# Tuning a minibinder against a PRC-barrel domain protein

The binder covers a surface of a Methanohalophilus PRC-barrel domain protein where hydrophobic strand residues lie beside loops bearing acidic side chains and accessible backbone groups. The binder has 74 residues and three helices. All structures and binding effects here come from computation, not measurement.

Target sequence: MNGSAPKFLSASTIEKDKVEDLNGEDIGHIEELMIDLDFGTVAYAALSFKDKLFAVPWEALSLKEGEHRFVFHHDRSLLEESEGFDRDNWPLSNERKWLTDVYSKYGFAPYWEK

Starting binder: MAAARKKKAESPEELERLAREAAEEGREILRARRAGISKEEFARRFRELLSRYDFYLKAAFLKELNEEVRRERS

Co-folded model of the target and the binder:
Amino acid sequence: MNGSAPKFLSASTIEKDKVEDLNGEDIGHIEELMIDLDFGTVAYAALSFKDKLFAVPWEALSLKEGEHRFVFHHDRSLLEESEGFDRDNWPLSNERKWLTDVYSKYGFAPYWEK
Amino acid sequence: MAAARKKKAESPEELERLAREAAEEGREILRARRAGISKEEFARRFRELLSRYDFYLKAAFLKELNEEVRRERS
Repeated sequence: MNGSAPKFLSASTIEKDKVEDLNGEDIGHIEELMIDLDFGTVAYAALSFKDKLFAVPWEALSLKEGEHRFVFHHDRSLLEESEGFDRDNWPLSNERKWLTDVYSKYGFAPYWEK
Repeated sequence: MAAARKKKAESPEELERLAREAAEEGREILRARRAGISKEEFARRFRELLSRYDFYLKAAFLKELNEEVRRERS
């Protein structure tokens, strides 16, 4: 018996939209969107950076004006200092506790605690 | 039947238009979720929209849809 139904569902994108840092340098791409099924919202993106994946709150990204790409609105050191995960070892999809820590690291209030 | 082709903007004005189109359809599935469609059906509709709009649905969520959902829950 599993403990609970998934809270997050991956939604693969075909175009691996590029992501730049605040200096305009390429740092990777969006690998997957993770959708919160209870709230109907994008909870986080799995950002590919240096061959690892990182959970990034959707609010930590912005659109680059007039281009098909996103900007990561924090210093890349946040990613470099994080452990990341492999595609074969994804974060738990049936709870949000770990994501609370991610949101806190990025300075955002968790959307599910309102 | 040919597979639906992804929409792609060639100008800043078309980018905004496609993002608005994606937002409107995204709003429709969000309303349906609030009206009680199952999580599984919501996921299917979200994935279908993403397959058609891709970047533009992502843009719509960044610009307005996530904030709209979160505001309505406050």

Each variant is made from, and compared with, the best design so far. Residues belong to the binder unless introduced as the target's.

## L30V, F46M and Y56W

L30 in helix 1 touches target G40, F46 in helix 2 meets target A11 and I35, and Y56 in helix 3 hydrogen-bonds to target H68. Would the binder be predicted to bind better or worse after these substitutions?

Result: Better, and all three carry forward. The pose shifts, V30 keeps its contact, and M46 moves to target L9. W56 spreads over target L63, H68, R69 and F70. Its larger ring may bury more surface, though its contribution is not isolated.

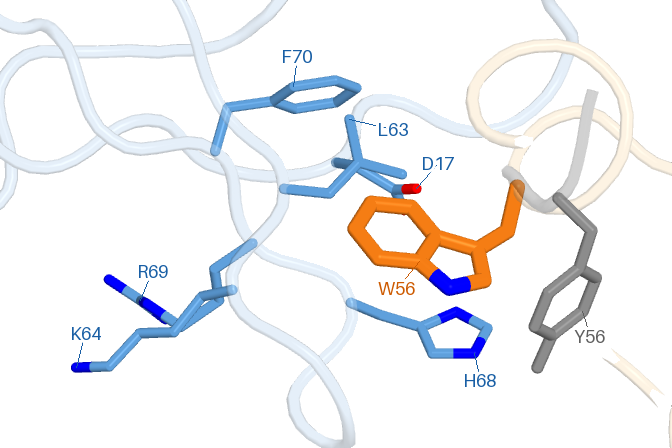
Y56W near target L63, H68, R69 and F70, with the old side chain gray, the new one orange and target residues blue. Here and below, any dashes link polar atoms that lie close in one sampled model; only those that persist from model to model count as bonds in the text.

## R47Y, F55Y, L65M and R73E

R47 in helix 2 grazes target L9. In helix 3, F55 nestles among target T13, D17, I30, L33 and F70, L65 brushes target G40, and R73 meets target F39. Is this variant predicted to bind less well?

Result: Yes, much weaker binding is predicted. No reliable pose emerges, so contacts cannot explain the loss.

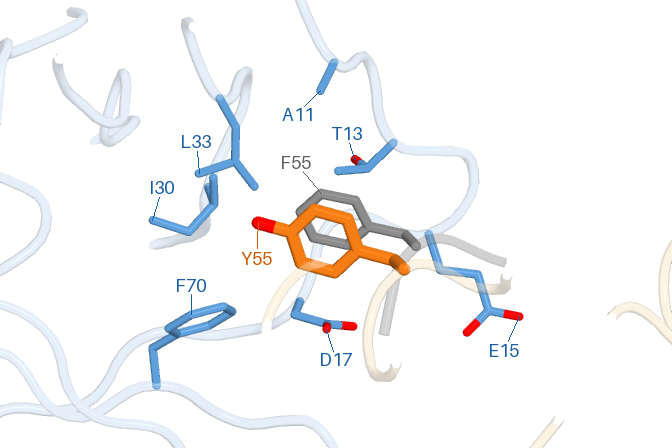
F55Y near target T13, D17, I30, L33 and F70.

## K6M and L65H

K6, in a loop, skims target I14, as L65 does target G40. Does this variant lose or gain predicted affinity?

Result: Neither; it is about level and is not kept. M6 has no lasting contact, while H65 hydrogen-bonds to the backbone of target G40, perhaps merely replacing a bond to water.

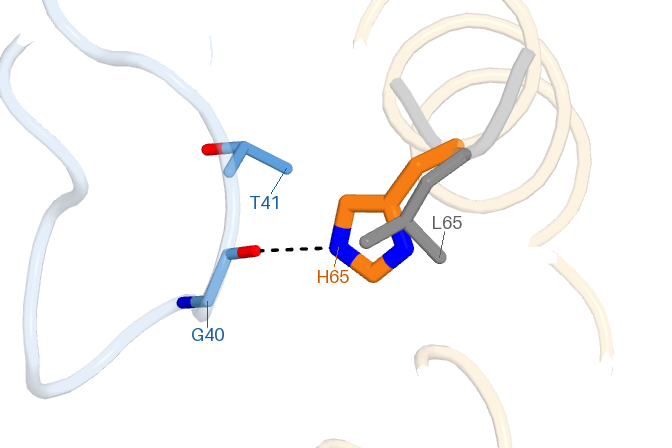
L65H near target G40 and T41.

## L62M and K63Y

In helix 3, L62 rests against target I35 and V42. K63 lies along target W58 and L63 and hydrogen-bonds to the backbone of target W58 and L61. Is it true that this variant is expected to bind more poorly?

Result: Yes, predicted binding is far poorer. M62 keeps leucine's partners and adds target T41, but Y63 retains only its packing against target W58. Losing lysine's backbone bonds is a plausible cause.

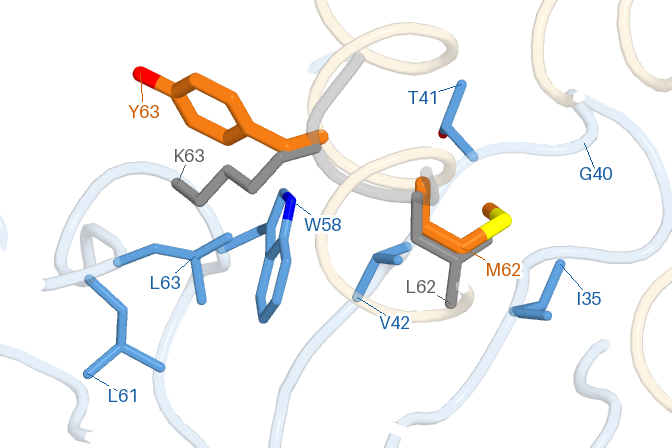
L62M and K63Y near target I35, V42, W58 and L61.

## A43L, F55H and R70T

A43 in helix 2 grazes target L9 and L37, and F55 occupies its largely hydrophobic patch. R70 in helix 3 forms a salt bridge with target E59 and contacts target T41, V42, Y103 and Y111. Is this variant a predicted improvement?

Result: No, it is a step backward. L43 packs more closely, but T70 disengages. H55 hydrogen-bonds to target D17 while leaving target I30, L33 and F70, possibly a poor exchange for nonpolar burial.

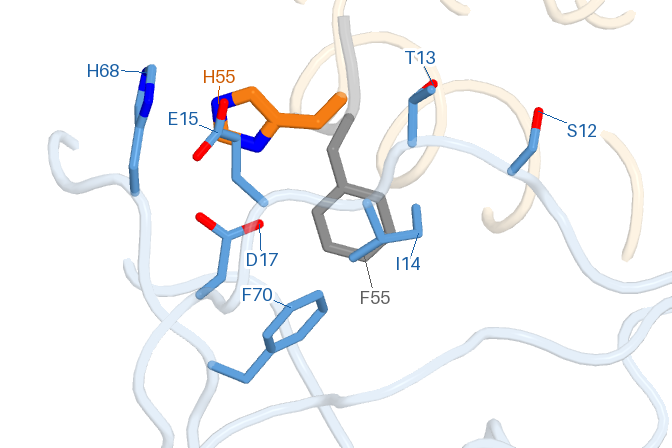
F55H near target E15, D17 and F70.

## K39R and E68A

K39 in helix 2 touches target L37 and sits near the like-charged target K7. E68 in helix 3 has no stable target contact. If only variants predicted to improve binding are worth making, does this one qualify?

Result: It qualifies; predicted binding rises, and both substitutions carry forward. R39 adds a salt bridge to target D38 and hydrogen bonds to the backbone of target G3 and A5. Arginine's broad guanidinium group probably suits these partners, though A68, still out of contact, may contribute.

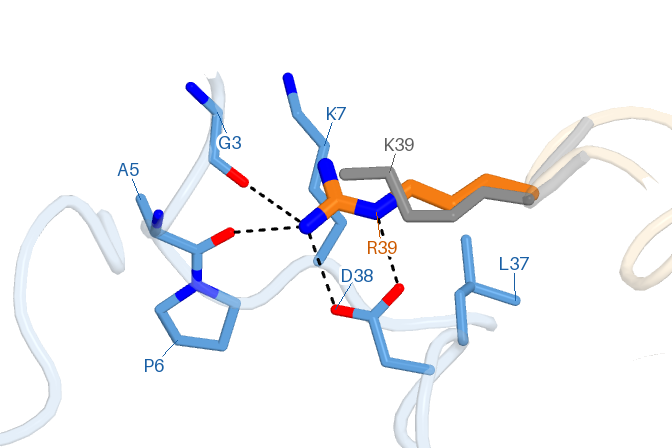
K39R near target G3, A5, K7, L37 and D38.

## R33A, R39S, A43Q and F55Q

R33 in helix 1 and R39 both pair with target D38, A43 touches target L37, and F55 meets target T13, I30, L33 and F70. Is binding expected to be better or worse after these substitutions?

Result: Far worse, by prediction, with no dependable pose. Removing salt bridges and an aromatic anchor together may leave too little to hold the binder.

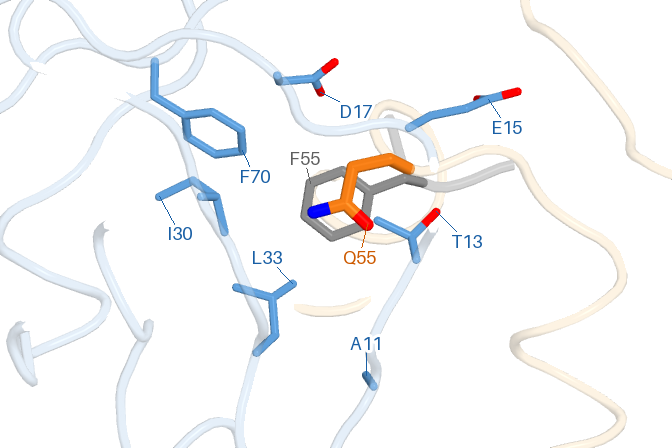
F55Q near target T13, I30, L33 and F70.

## K6R, E13A, R27M and S51D

Loop residue K6, E13 and R27 in helix 1, and S51 in helix 2 all lack persistent target contacts. Would this variant be expected to bind less well?

Result: No, better binding is predicted, and all four carry forward. Only R6 reaches the target, at its I14. Elsewhere, R47 gains hydrogen bonds to target S10 and S12, so the benefit may be indirect.

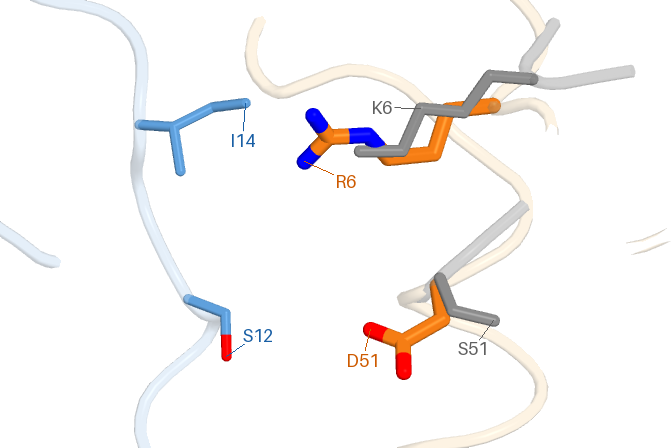
K6R and S51D near target S12 and I14.

## M1G, E16R, R70L and S74Q

R70 pairs with target E59, while terminal M1 and S74, and E16 in helix 1, have no regular target partner. Is predicted affinity lost or gained?

Result: It is gained, and all four carry forward. R16 forms a salt bridge with target E65, and L70 trades its bridge for packing against target Y111. The termini remain free. Better charge matching, nonpolar contact or both could be responsible.

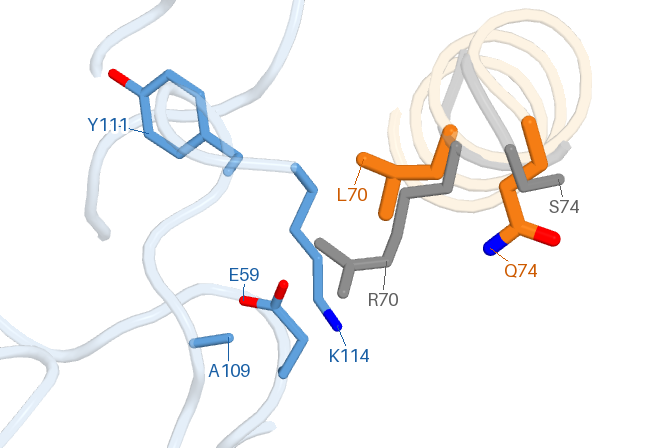
R70L and S74Q near target E59, Y111 and K114.

## R6Y, R39Y and F42L

R6 now lacks a lasting contact, R39 pairs with target D38, and F42 in helix 2 covers target L37 and G40. A colleague expects poorer binding; do the predictions agree?

Result: Yes, predicted binding weakens. Y6 touches target I14, Y39 replaces the salt bridge with a hydrogen bond, and L42 loses target G40. The lost charge and the smaller side chain at 42 may both matter.

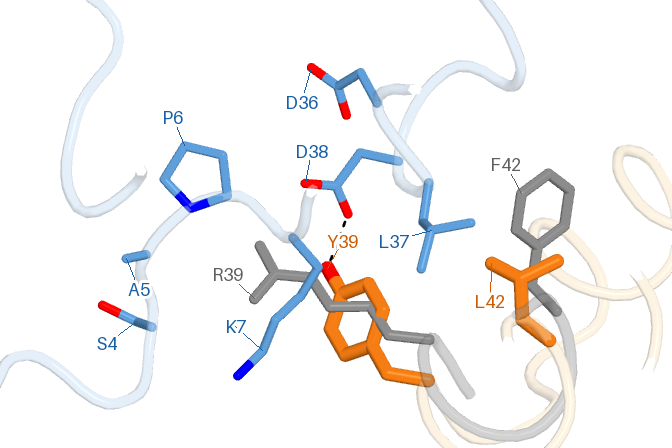
R39Y and F42L near target K7, L37 and D38.

## R33H, A43L and K63R

R33 bonds to target D38 and the backbone of target L37. A43 skims target L9 and L37, and K63 holds the backbone of target W58 and L61. Does this variant improve on the best design so far?

Result: No, it is a large predicted step backward. L43 meets target L9, but H33 loses both polar bonds, and R63 loses the bond to target W58. Histidine may be too short, and arginine a poor geometric substitute for lysine.

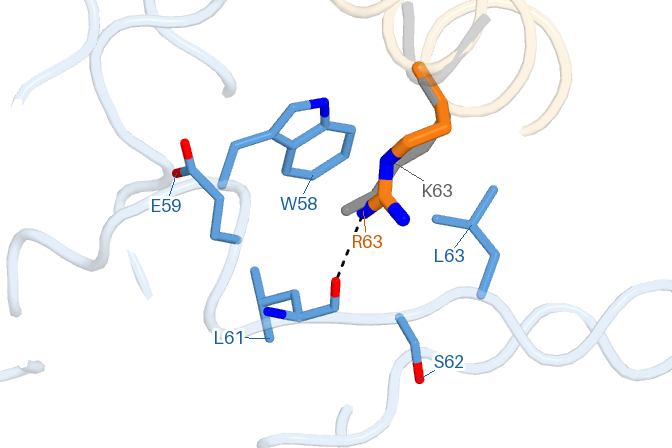
K63R near target W58, L61 and L63.

## F55W, K63R and V69F

In helix 3, F55 touches target E15, D17, L33 and F70, K63 makes its backbone bonds, and V69 meets target T41. On a budget reserved for predicted gains in binding, does this variant qualify?

Result: It does not; computed binding falls. W55 adds contacts, including a hydrogen bond to target D17, and F69 reaches target F39. R63, however, leaves the backbone for target E65, which may outweigh those additions.

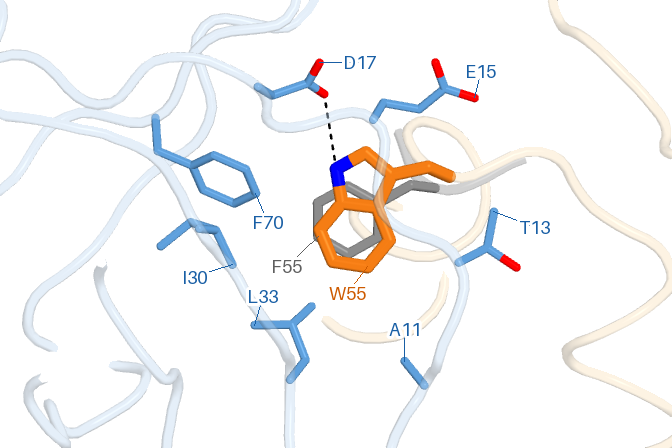
F55W near target T13, D17, I30, L33 and F70.

## L15R and F55V

L15 in helix 1 brushes target E65, while F55 reaches target L33 and F70. Would predicted binding be better or worse afterward?

Result: Worse, as modelled. R15 makes only glancing contact, and V55 touches just target I14 and E15. Valine is probably too short to reach the hydrophobic patch.

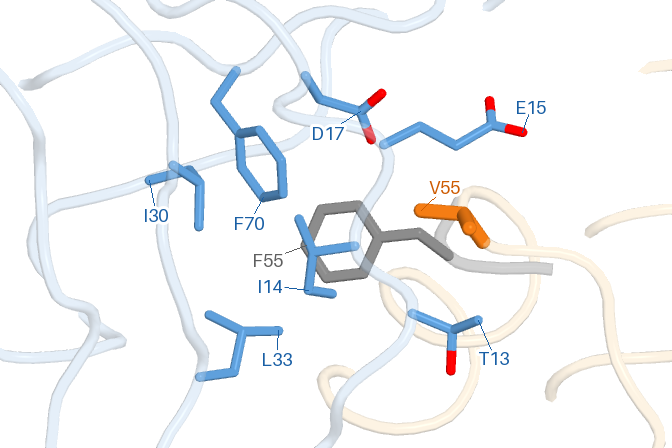
F55V near target I14, E15, L33 and F70.

## R39L, R47L, A59M and R73K

R39 pairs with target D38, and R47 hydrogen-bonds to target S10, A11 and S12. In helix 3, A59 fits against target W58, L63 and F70, and R73 contacts target F39 and K114. Is this variant expected to bind less well than the best design so far?

Result: Yes, far weaker binding is predicted. The leucines keep or gain packing but cannot make arginine's polar bonds, a likely cost. M59 shifts to target L33 and F70, and K73 loses target F39.

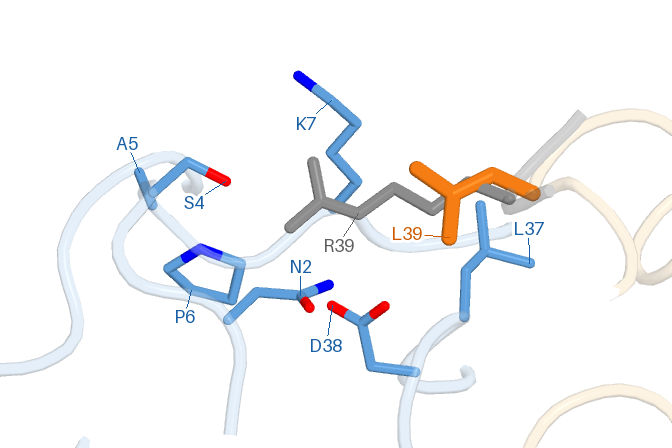
R39L near target K7, L37 and D38.

## R47W and K63Y

R47 bonds to the backbone of target S10 and A11, and K63 to that of target W58 and L61. Does this variant lose or gain computed affinity?

Result: It loses a great deal of predicted affinity. Y63 still reaches backbone, at target L61 and S62, but W47 only grazes target L9, and R16 loses its salt bridge. The bulky rings apparently cannot stand in for flexible, charged donors.

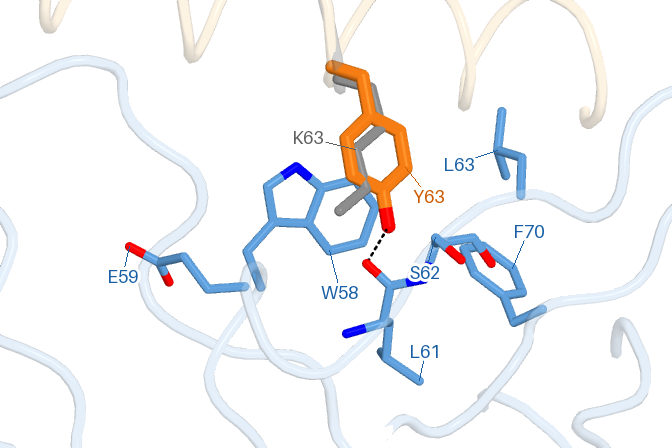
K63Y near target W58, L61, S62 and L63.

## L62K and K63M

L62 sits among target I35, V42 and W58, next to the backbone-bonding K63. Is this variant predicted to bind more poorly, as a colleague thinks?

Result: Yes, predicted binding drops sharply, and no trustworthy pose is found. K62 would put charge against a hydrophobic surface, and M63 lacks lysine's donor group; either could be responsible.

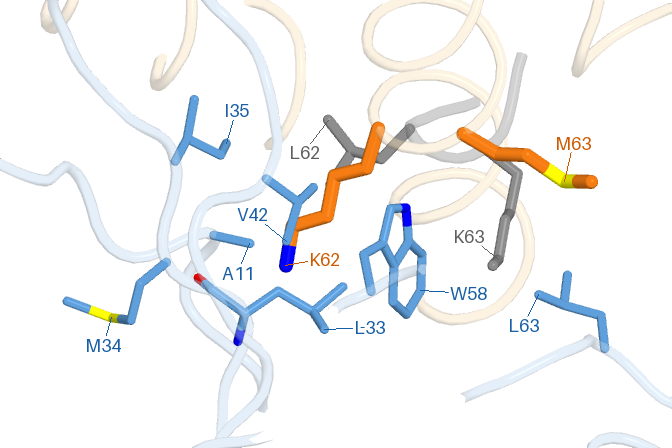
K63M and L62K, laid onto the earlier design's pose, near target I35, V42, W58 and L63.

## R47I, F55V, W56T and N66M

R47 bonds to target S10 through S12, and F55 and W56 share target F70. N66 in helix 3 hydrogen-bonds to the backbone of target V42. Is this variant an improvement?

Result: No, it is a major predicted setback. I47 and M66 lose their hydrogen bonds, and V55 and T56 both leave target F70, although T56 bonds to target H68. The polar and packing losses probably add up.

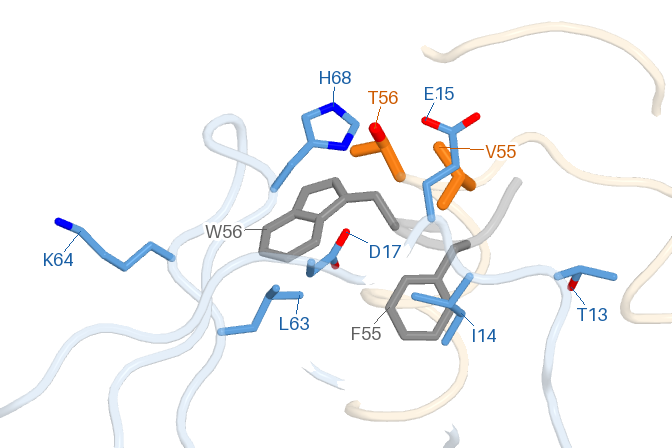
F55V and W56T near target I14, E15, L63 and H68.

## R39E, A43F, K63Y and L65E

R39 pairs with target D38, A43 grazes target L9 and L37, K63 holds target W58 and L61, and L65 skims target G40. If only predicted gains in binding merit the expense, does this variant qualify?

Result: It does not; predicted binding falls steeply, leaving the pose uncertain. Repulsion between E39 and target D38 is one possible cause among several.

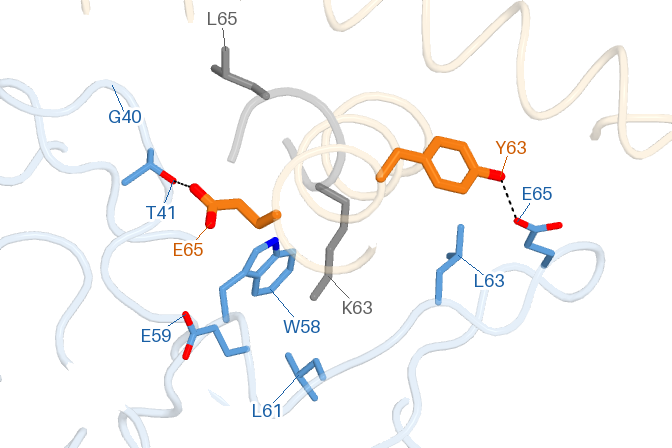
K63Y and L65E near target G40, W58, L61 and L63.

## What this target wants from a binder

The best design overall is the one completed by M1G, E16R, R70L and S74Q. It also carries L30V, F46M, Y56W, K39R, E68A, K6R, E13A, R27M and S51D. Its interface is confidently modelled, and it is predicted to bind far better than the start.

Final binder: GAAARRKKAESPAELRRLAREAAEEGMEIVRARRAGISREEFARRMRELLDRYDFWLKAAFLKELNEAVLRERQ

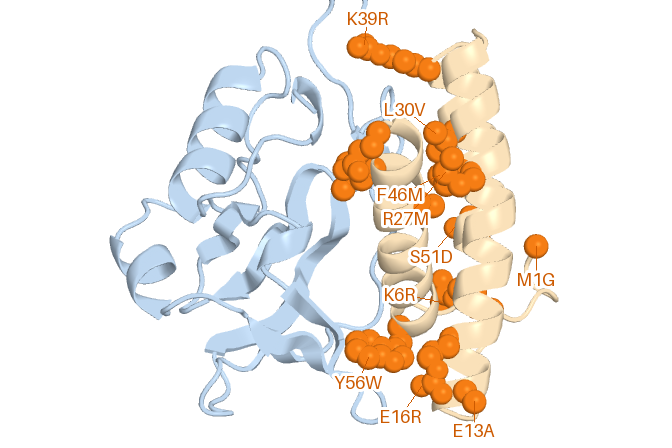
The final complex, with the target pale blue, the binder pale orange and side chains that differ from the start as orange spheres.

The predictions favor a hydrophobic face on helix 3: phenylalanine at 55 and tryptophan at 56 around target F70, alanine at 59, and leucine at 62 against target I35, V42 and W58. Leucine at 70 extends this face to target Y111.

Around it, they favor positive charges and hydrogen-bond donors. Arginines at 33 and 39 pair with target D38, arginine at 16 with target E65, and arginine at 47 bonds to target S10 through S12. Lysine at 63 and asparagine at 66 grip target backbone.

Because substitutions always come in groups, these preferences are inferences. Still, every variant replacing F55, K63, R47 or R39 is predicted to bind worse, even with similar side chains such as tyrosine at 55 or arginine at 63. The predictions argue against removing the positive charges near target D38, placing charge at 62, or giving up backbone hydrogen bonds for extra bulk.